Nanobody design against a HigA family antidote protein

The target was the addiction module antidote protein, HigA family, from Pseudidiomarina, possibly a single domain of it: MTKQFKPTIKRRIRHPGEIFKQQFIVRYNLKIQDAANKLHINRVQLSRFLNGHDAVTVTLARKLEVATNVSAEYWLNRQARFNLHEAQRQQHEVQAESLFG

The starting binder was this nanobody, numbered sequentially along the chain: QVQLQESGGGLVQAGGSLRLSCAAAGRIDSSYTMGWFRQAPGKEREFVGTMNWKDGSTYYADSVKGRFIISRDNAKNTVYLQMNSLKPEDTAVYYCAALRFDPERDILYSYWGQGTQVTVSS

This is the structural model for those sequences.
Amino acid sequence: MTKQFKPTIKRRIRHPGEIFKQQFIVRYNLKIQDAANKLHINRVQLSRFLNGHDAVTVTLARKLEVATNVSAEYWLNRQARFNLHEAQRQQHEVQAESLFG
Amino acid sequence: QVQLQESGGGLVQAGGSLRLSCAAAGRIDSSYTMGWFRQAPGKEREFVGTMNWKDGSTYYADSVKGRFIISRDNAKNTVYLQMNSLKPEDTAVYYCAALRFDPERDILYSYWGQGTQVTVSS
């Protein structure tokens, strides 16, 4: 069996929960209950975040900063990027007009 | 980019103490978190504790909290793990790690030492 290089796929916009799951929880084999305890949130709340069902709040972002040494601003920025990407992917129309005609 | 070398491992009796050292070659700055991990034979590597290099704050796994203390010597570019009240279940290879998150790539890079054996006899 020869090792095959998987092509680098085009960068996609990930939910901040997916980033936290992949880079911290899975990478270091952390238990979800332990991570929830350290973040001072319940396991259900953490699981929803990890699976992209809940947005990062300011409070959660600040807790993530303490736990990961990655700024709260980073986590909030990734949520905003994800939300904009999802609205565009779903072709969600908005009603607005140019201020200049 | 960062090279790490652990030392200070050995054989110690239960209830005893041991101090591990992790000397870093290369630049360690405020973007790094230094960590200690351990791996017992036949088990997965487990988290022991970390120190945020920016402010020196520490965080420990529940299994070692109150017994292990992470400290540093900035002049020697070295982080320490003071292990007190050692138990046979603390027997493992202990690894030092330097962790740096890259917010542009969304990747947590890790740099590891070679490990040092700690054996706690009953």
């Amino acid at each position: 069996m020869t090792k095959q290089f998987k092509p680098t796929i085009k960068r996609r916009i990930r939910h901040p929960g997916e980033i936290f799951k992949q880079q911290f929880i899975v990478r270091y084999n952390l238990k979800i209950q332990d991570a929830a305890n350290k973040l001072h949130i319940n396991r259900v709340q953490l699981s929803r975040f990890l699976n992209g069902h809940d947005a990062v709040t300011v409070t959660l972002a600040r807790k993530l900063e303490v736990a990961t040494n990655v700024s709260a601003e980073y986590w909030l920025n990734r949520q905003a990027r994800f939300n904009l990407h999802e609205a565009q992917r779903q072709q969600h129309e908005v009603q607005a007009e140019s201020l200049f005609g | 980019q960062v090279q790490l070398q652990e030392s200070g491992g050995g054989l110690v009796q239960a209830g005893g103490s041991l101090r591990l050292s992790c000397a870093a070659a290369g630049r360690i700055d405020s973007s790094y978190t230094m960590g200690w991990f351990r791996q017992a034979p036949g088990k997965e590597r487990e988290f022991v504790g970390t120190m945020n290099w920016k402010d020196g704050s520490t965080y420990y796994a529940d299994s070692v909290k109150g017994r292990f203390i992470i400290s540093r010597d900035n002049a020697k570019n070295t982080v320490y793990l003071q292990m007190n009240s050692l138990k046979p279940e603390d027997t493992a290879v202990y690894y030092c790690a330097a962790l740096r998150f890259d917010p542009e790539r969304d990747i947590l890079y890790s740099y590891w030492g070679q490990g040092t054996q700690v054996t706690v006899s009953s």

All structures and binding effects described here came from computation, and none was measured.

Applied to the starting sequence, D106L was predicted to strongly disfavor binding. The binder's Asp106, in CDR3, had formed salt bridges with the target's Arg14 and Arg78, hydrogen-bonded to Tyr74 and rested against Ile19. With leucine, the binder could not be placed reliably on the target. Leucine has neither a charge nor a hydrogen-bonding side chain, so it probably left this basic patch without a partner. The starting sequence remained the parent sequence.

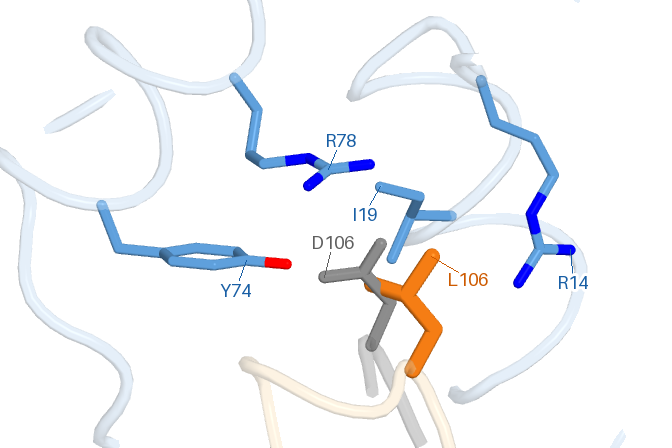
D106L beside the target's Arg14, Ile19, Tyr74 and Arg78, with the old side chain gray, the new one orange and target residues blue. Throughout, dashed lines are the polar contacts of just the one model drawn; the text counts only contacts that most of the models share.

The L108M edit was classed as affinity-enhancing in the predictions and was carried forward. Leu108, in CDR3, had lain against the target's Gln23, Phe24 and Tyr28, with backbone hydrogen bonds to Gln23 and Arg27. Met108 kept the packing with Phe24 and Tyr28 and the bond to Gln23. No new contact accounted for the gain, although the flexible, unbranched methionine may have fitted the aromatic surface more comfortably.

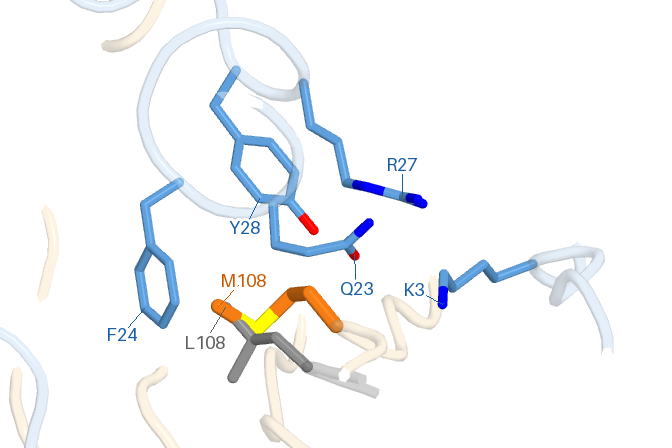
L108M with the target's Gln23, Phe24, Arg27 and Tyr28.

Predicted binding strength for the N52V variant seemed level with that of the parent sequence. Asn52, in CDR2, only grazed the target's Asn69 in the parent, and valine made no lasting contact with the target. The amide apparently contributed little, and the edit was not kept.

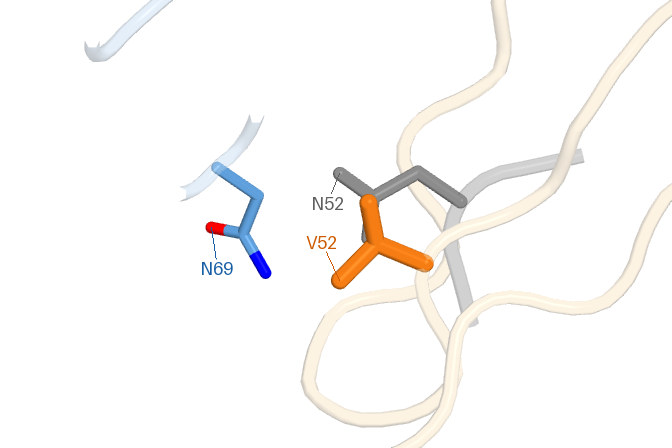
N52V near the target's Asn69.

S110D was computed to be highly favorable for binding and joined the parent sequence. Ser110, in CDR3, had simply rested against the target's Tyr28. Aspartate formed a salt bridge with the target's Arg27 and a hydrogen bond to Tyr28. These helix residues offer a positive charge and a hydroxyl side by side, and a short acidic side chain seemed well placed to engage both.

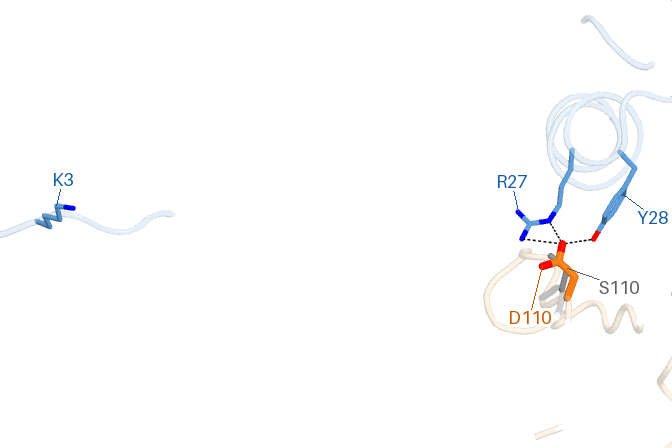
S110D with the target's Lys3, Arg27 and Tyr28.

F101E, within CDR3 of the binder, strongly disfavored modelled binding to the target. Phe101 had sat among the target's Ile19, Gln23, Phe24, Val70 and Tyr74, a largely hydrophobic cluster. With glutamate the binder took a different pose, in which the residue touched Val70 and Tyr74 and hydrogen-bonded to the side chain and backbone of Ser71. Those bonds evidently did not make up for the ring's packing, and the edit was discarded.

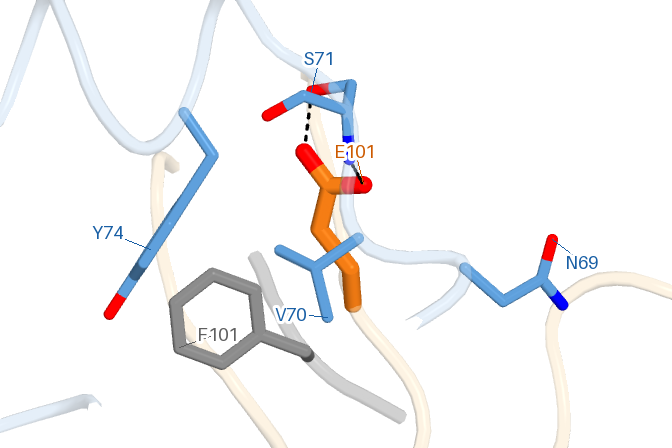
F101E with the target's Asn69, Val70, Ser71 and Tyr74, the old binder overlaid on the new pose.

Applied to the parent sequence, D110E was expected to weaken binding greatly. Glutamate kept the salt bridge to the target's Arg27 but lacked the hydrogen bond that Asp110 made to Tyr28. The pose shifted, the binder's Met108 lost a backbone hydrogen bond that it made to Arg27 in this parent, and the binder's Asp62 gained a salt bridge to the target's Lys31. Since the charge was unchanged, the extra methylene probably spoiled the geometry. Asp110 stayed.

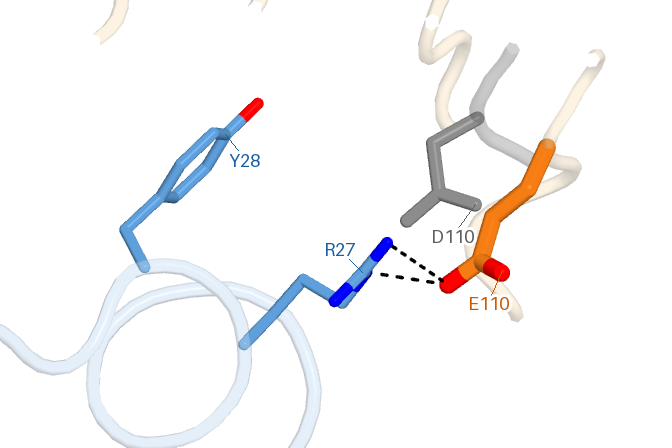
D110E with the target's Arg27 and Tyr28.

The predictions classed the next step, D106Y, as severely affinity-reducing. In this parent, Asp106 had salt bridges to the target's Arg78 and Arg81, a hydrogen bond to Tyr74, a backbone hydrogen bond to Arg14 and contact with Ile19. The tyrosine variant gave no dependable model of the complex and was dropped. Tyrosine can hydrogen-bond but, like leucine, is bulkier and uncharged, which suggested that the site needed a compact acid.

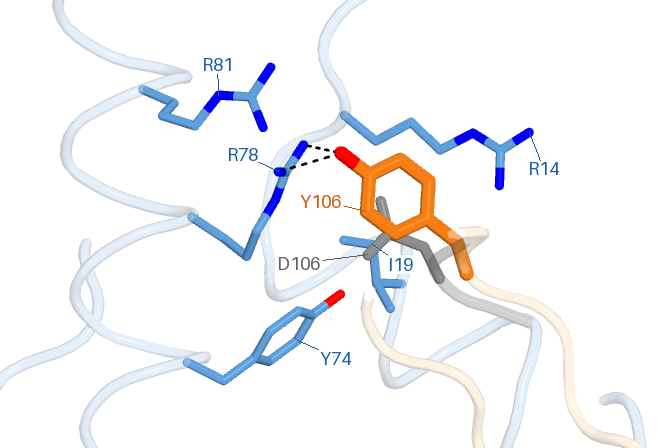
D106Y with the target's Arg14, Ile19, Tyr74, Arg78 and Arg81.

Computed binding strength for the F101S variant seemed far lower than for the parent sequence. The binder again adopted another pose, with serine touching the target's Val70 and Tyr74 but missing Ile19, Gln23 and Phe24. Serine is neutral, so unwanted charge was not the only way to upset this site. The loss of a large nonpolar side chain was the likely common cause, and Phe101 was retained.

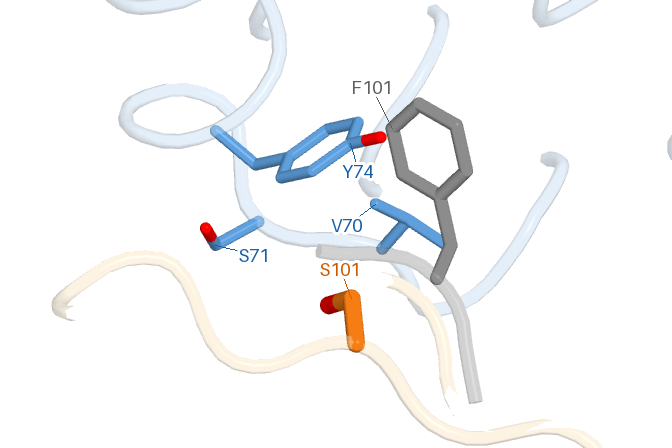
F101S with the target's Val70, Ser71 and Tyr74, the old binder superposed on the new pose.

L99F was predicted to be unfavorable for binding and was not adopted. Both leucine and phenylalanine at this CDR3 position lay against the target's Tyr28, but in the variant the binder's Asp110 lost its hydrogen bond to that tyrosine. The larger ring may have crowded a residue already surrounded by binder side chains. As with D110E, a poorer outcome accompanied the loss of that bond.

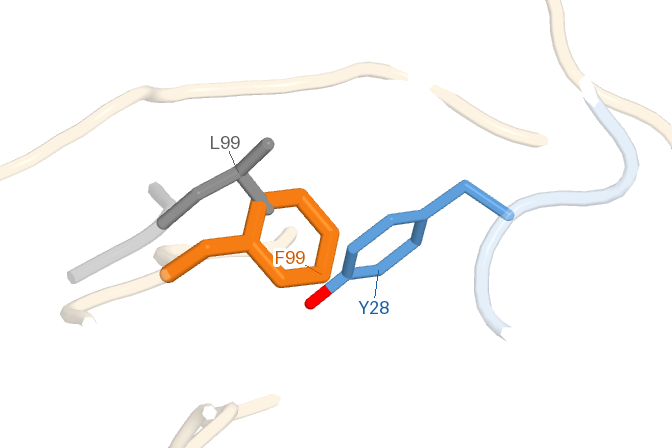
L99F against the target's Tyr28.

S31Y, within CDR1 of the binder, had a neutral influence on predicted binding. Serine only brushed the target's Asn69, and tyrosine did no more despite its size. The position seemed too peripheral for an aromatic ring to find a surface to cover, and the parent sequence was unchanged.

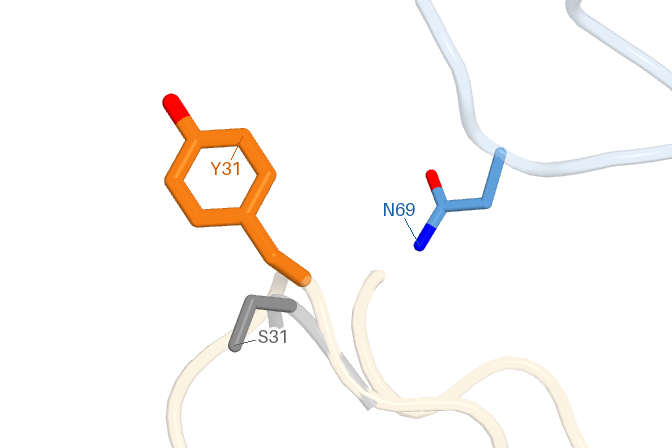
S31Y near the target's Asn69.

Applied to the parent sequence, P103A was binding-neutral in the computation. Pro103, in CDR3, leaned on the target's Tyr74 and hydrogen-bonded to Arg78 through its backbone, and alanine preserved both interactions. The proline ring thus appeared unnecessary for holding the loop in place, but alanine offered no advantage and was not taken up.

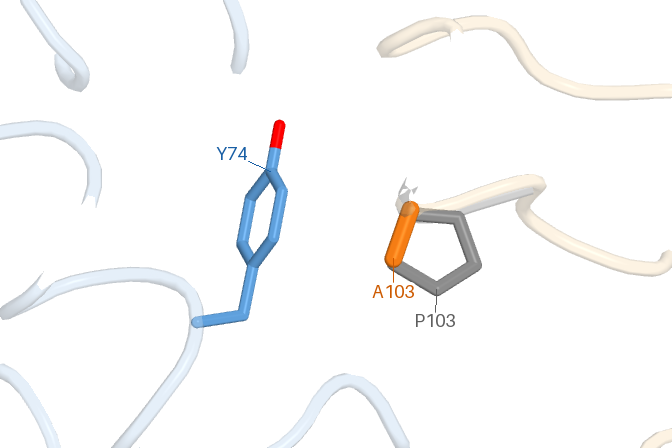
P103A against the target's Tyr74.

Y59S was classed as enhancing predicted affinity and entered the parent sequence. Tyr59, in CDR2, had lain against the target's Lys38, whereas serine hydrogen-bonded to it. A small hydroxyl side chain may have suited the exposed lysine better than a bulky ring did. The gain came even though the binder's Lys65 now sat near Lys38, an approach of like charges that would normally carry a cost.

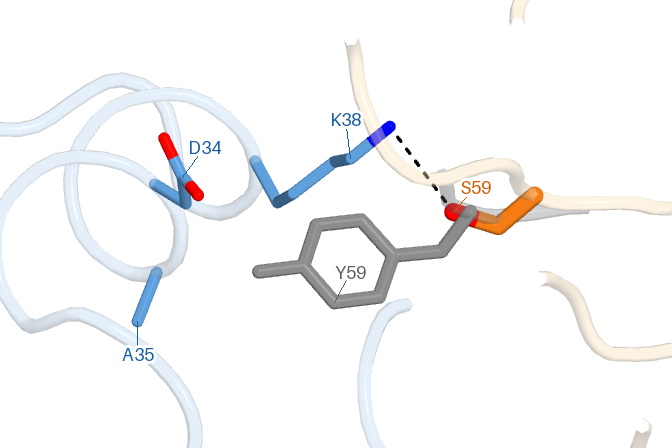
Y59S with the target's Asp34, Ala35 and Lys38.

Modelled binding strength for the D110S variant seemed much lower than for the parent sequence. Restoring the original serine removed the salt bridge to the target's Arg27 and the hydrogen bond to Tyr28, leaving only faint contact with the tyrosine. Aspartate therefore still mattered with Ser59 present, and it was kept. Serine apparently lacked the charge for this site, and glutamate the appropriate length.

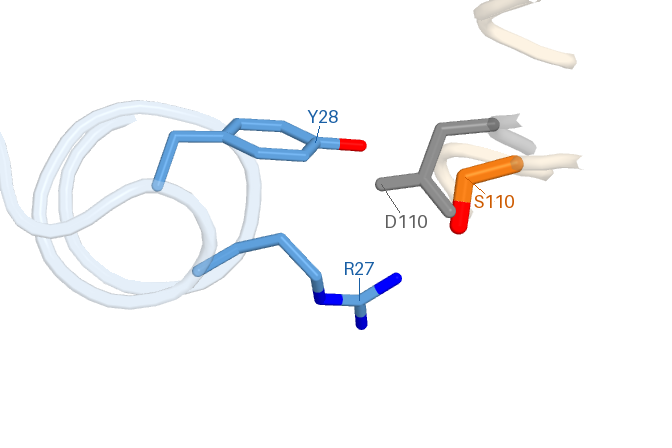
D110S with the target's Arg27 and Tyr28.

F101L was computed to be unfavorable for binding. Leucine kept contact with the target's Gln23, Val70 and Tyr74 but no longer reached Ile19 or Phe24, while the binder's Tyr32 gained a backbone hydrogen bond to the target's Asn69. The penalty was milder than with glutamate or serine, consistent with a smaller hydrophobic residue filling the site only in part. The parent sequence kept Phe101.

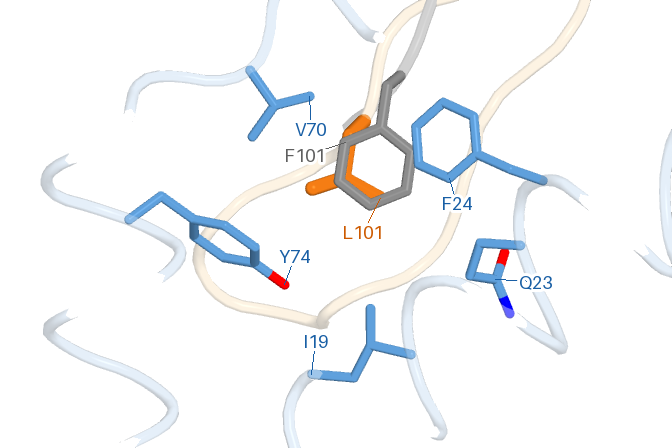
F101L among the target's Ile19, Gln23, Phe24, Val70 and Tyr74.

I107T, within the binder's CDR3, had no clear influence on predicted binding to the target. Ile107 had rested against the target's Gln23, and threonine hydrogen-bonded to it instead. Glutamine offers both methylene groups and an amide, so the exchange of a nonpolar contact for a polar one may have been roughly even. The edit was not carried forward.

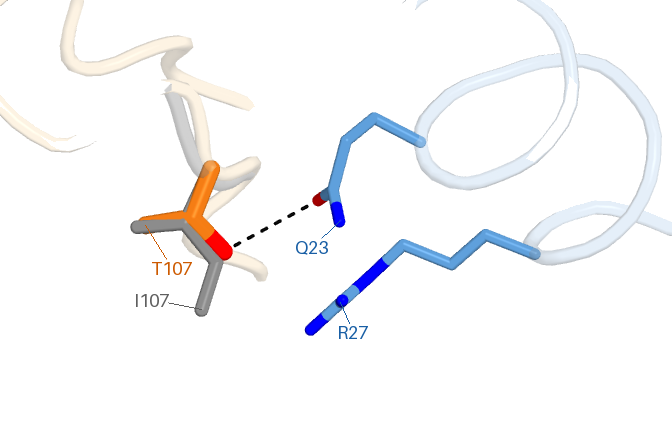
I107T with the target's Gln23 and Arg27.

Applied to the parent sequence, R105K was expected to leave binding about the same. Arg105, in CDR3, made only glancing contact with the target's Arg11 and Arg14, and lysine had no persistent partner. The edit preserved the positive charge and gave up little contact, which probably explained the lack of effect. Arg105 remained.

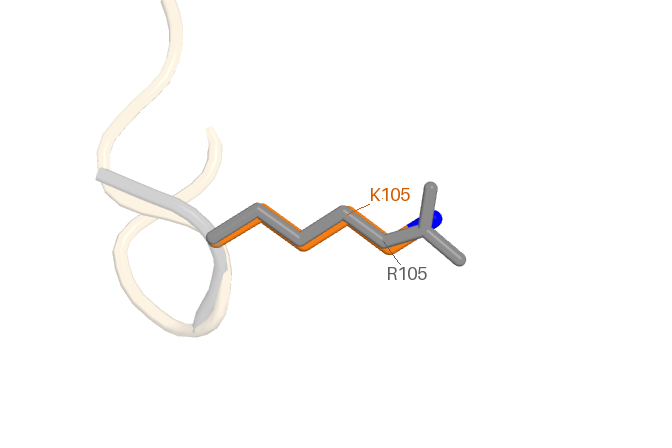
R105K, with no target residue near enough to be drawn.

The M108Q edit was classed as sharply reducing predicted affinity and was discarded. Glutamine reproduced methionine's backbone hydrogen bonds to the target's Gln23 and Arg27 and its packing with Phe24, Arg27 and Tyr28, and it added a hydrogen bond to Tyr28. Elsewhere, the binder's Ser59 lost its bond to the target's Lys38. These contacts did not readily explain so large a drop. One possibility was the cost of burying a polar amide where nonpolar leucine and methionine had been accommodated.

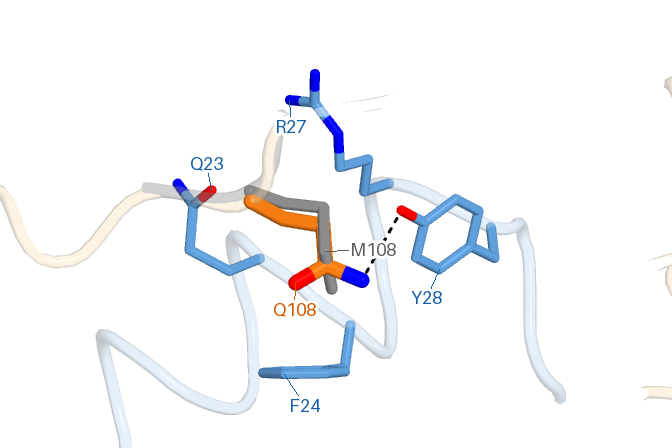
M108Q with the target's Gln23, Phe24, Arg27 and Tyr28.

Predicted binding strength for the F101R variant seemed far below that of the parent sequence. Where phenylalanine had nestled among the target's Ile19, Gln23, Phe24, Val70 and Tyr74, arginine yielded no trustworthy arrangement of the complex. Size alone was evidently insufficient, and a charged group was probably hard to bury in this cluster. The edit was not kept.

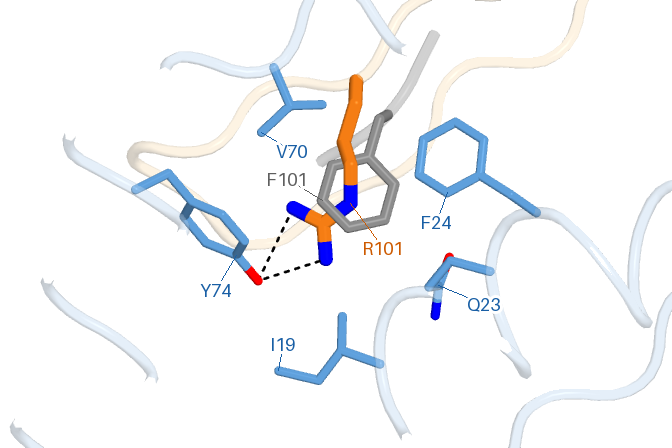
F101R with the target's Ile19, Gln23, Phe24, Val70 and Tyr74.

The best design overall carried Y59S+L108M+S110D. It was predicted to bind far better than the starting nanobody, with a confidently modelled interface, and had this sequence: QVQLQESGGGLVQAGGSLRLSCAAAGRIDSSYTMGWFRQAPGKEREFVGTMNWKDGSTSYADSVKGRFIISRDNAKNTVYLQMNSLKPEDTAVYYCAALRFDPERDIMYDYWGQGTQVTVSS

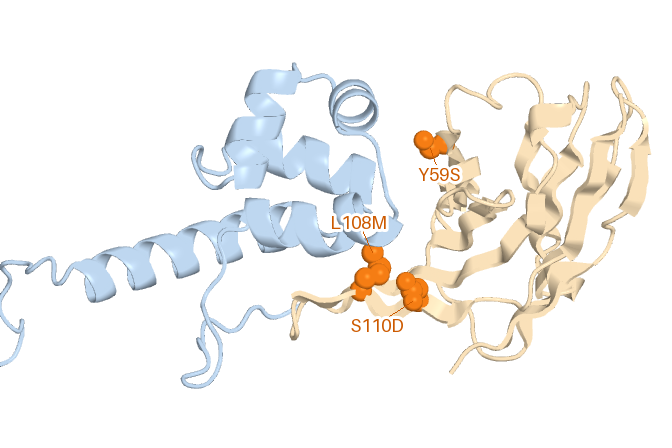
The final complex, with the target pale blue, the binder pale orange and the side chains that differ from the start shown as orange spheres.

The predictions favored an interface carried mainly by CDR3, with nonpolar packing flanked by short acidic side chains. At binder position 101 they favored phenylalanine, which spanned the target's Ile19, Phe24, Val70 and Tyr74. Position 108 did best with flexible, nonpolar methionine against the target's Phe24 and Tyr28. Aspartate was preferred at 106, facing the target's Arg78, Arg81 and Tyr74, and at 110, where it engaged Arg27 and Tyr28 together. Leucine suited position 99, one of several binder residues around the target's Tyr28, along with framework Phe37 and Trp112. In CDR2, serine at 59 was favored over tyrosine beside the target's Lys38.

The predictions argued against smaller, polar or charged residues at 101, a polar amide at 108, uncharged replacements for either aspartate, a longer acid at 110 and added bulk at 99. Positions 31, 52, 103, 105 and 107 each tolerated the one edit tried. A new hydrogen bond was not enough by itself to improve predicted binding, particularly where it came at the expense of nonpolar character in the core of the interface.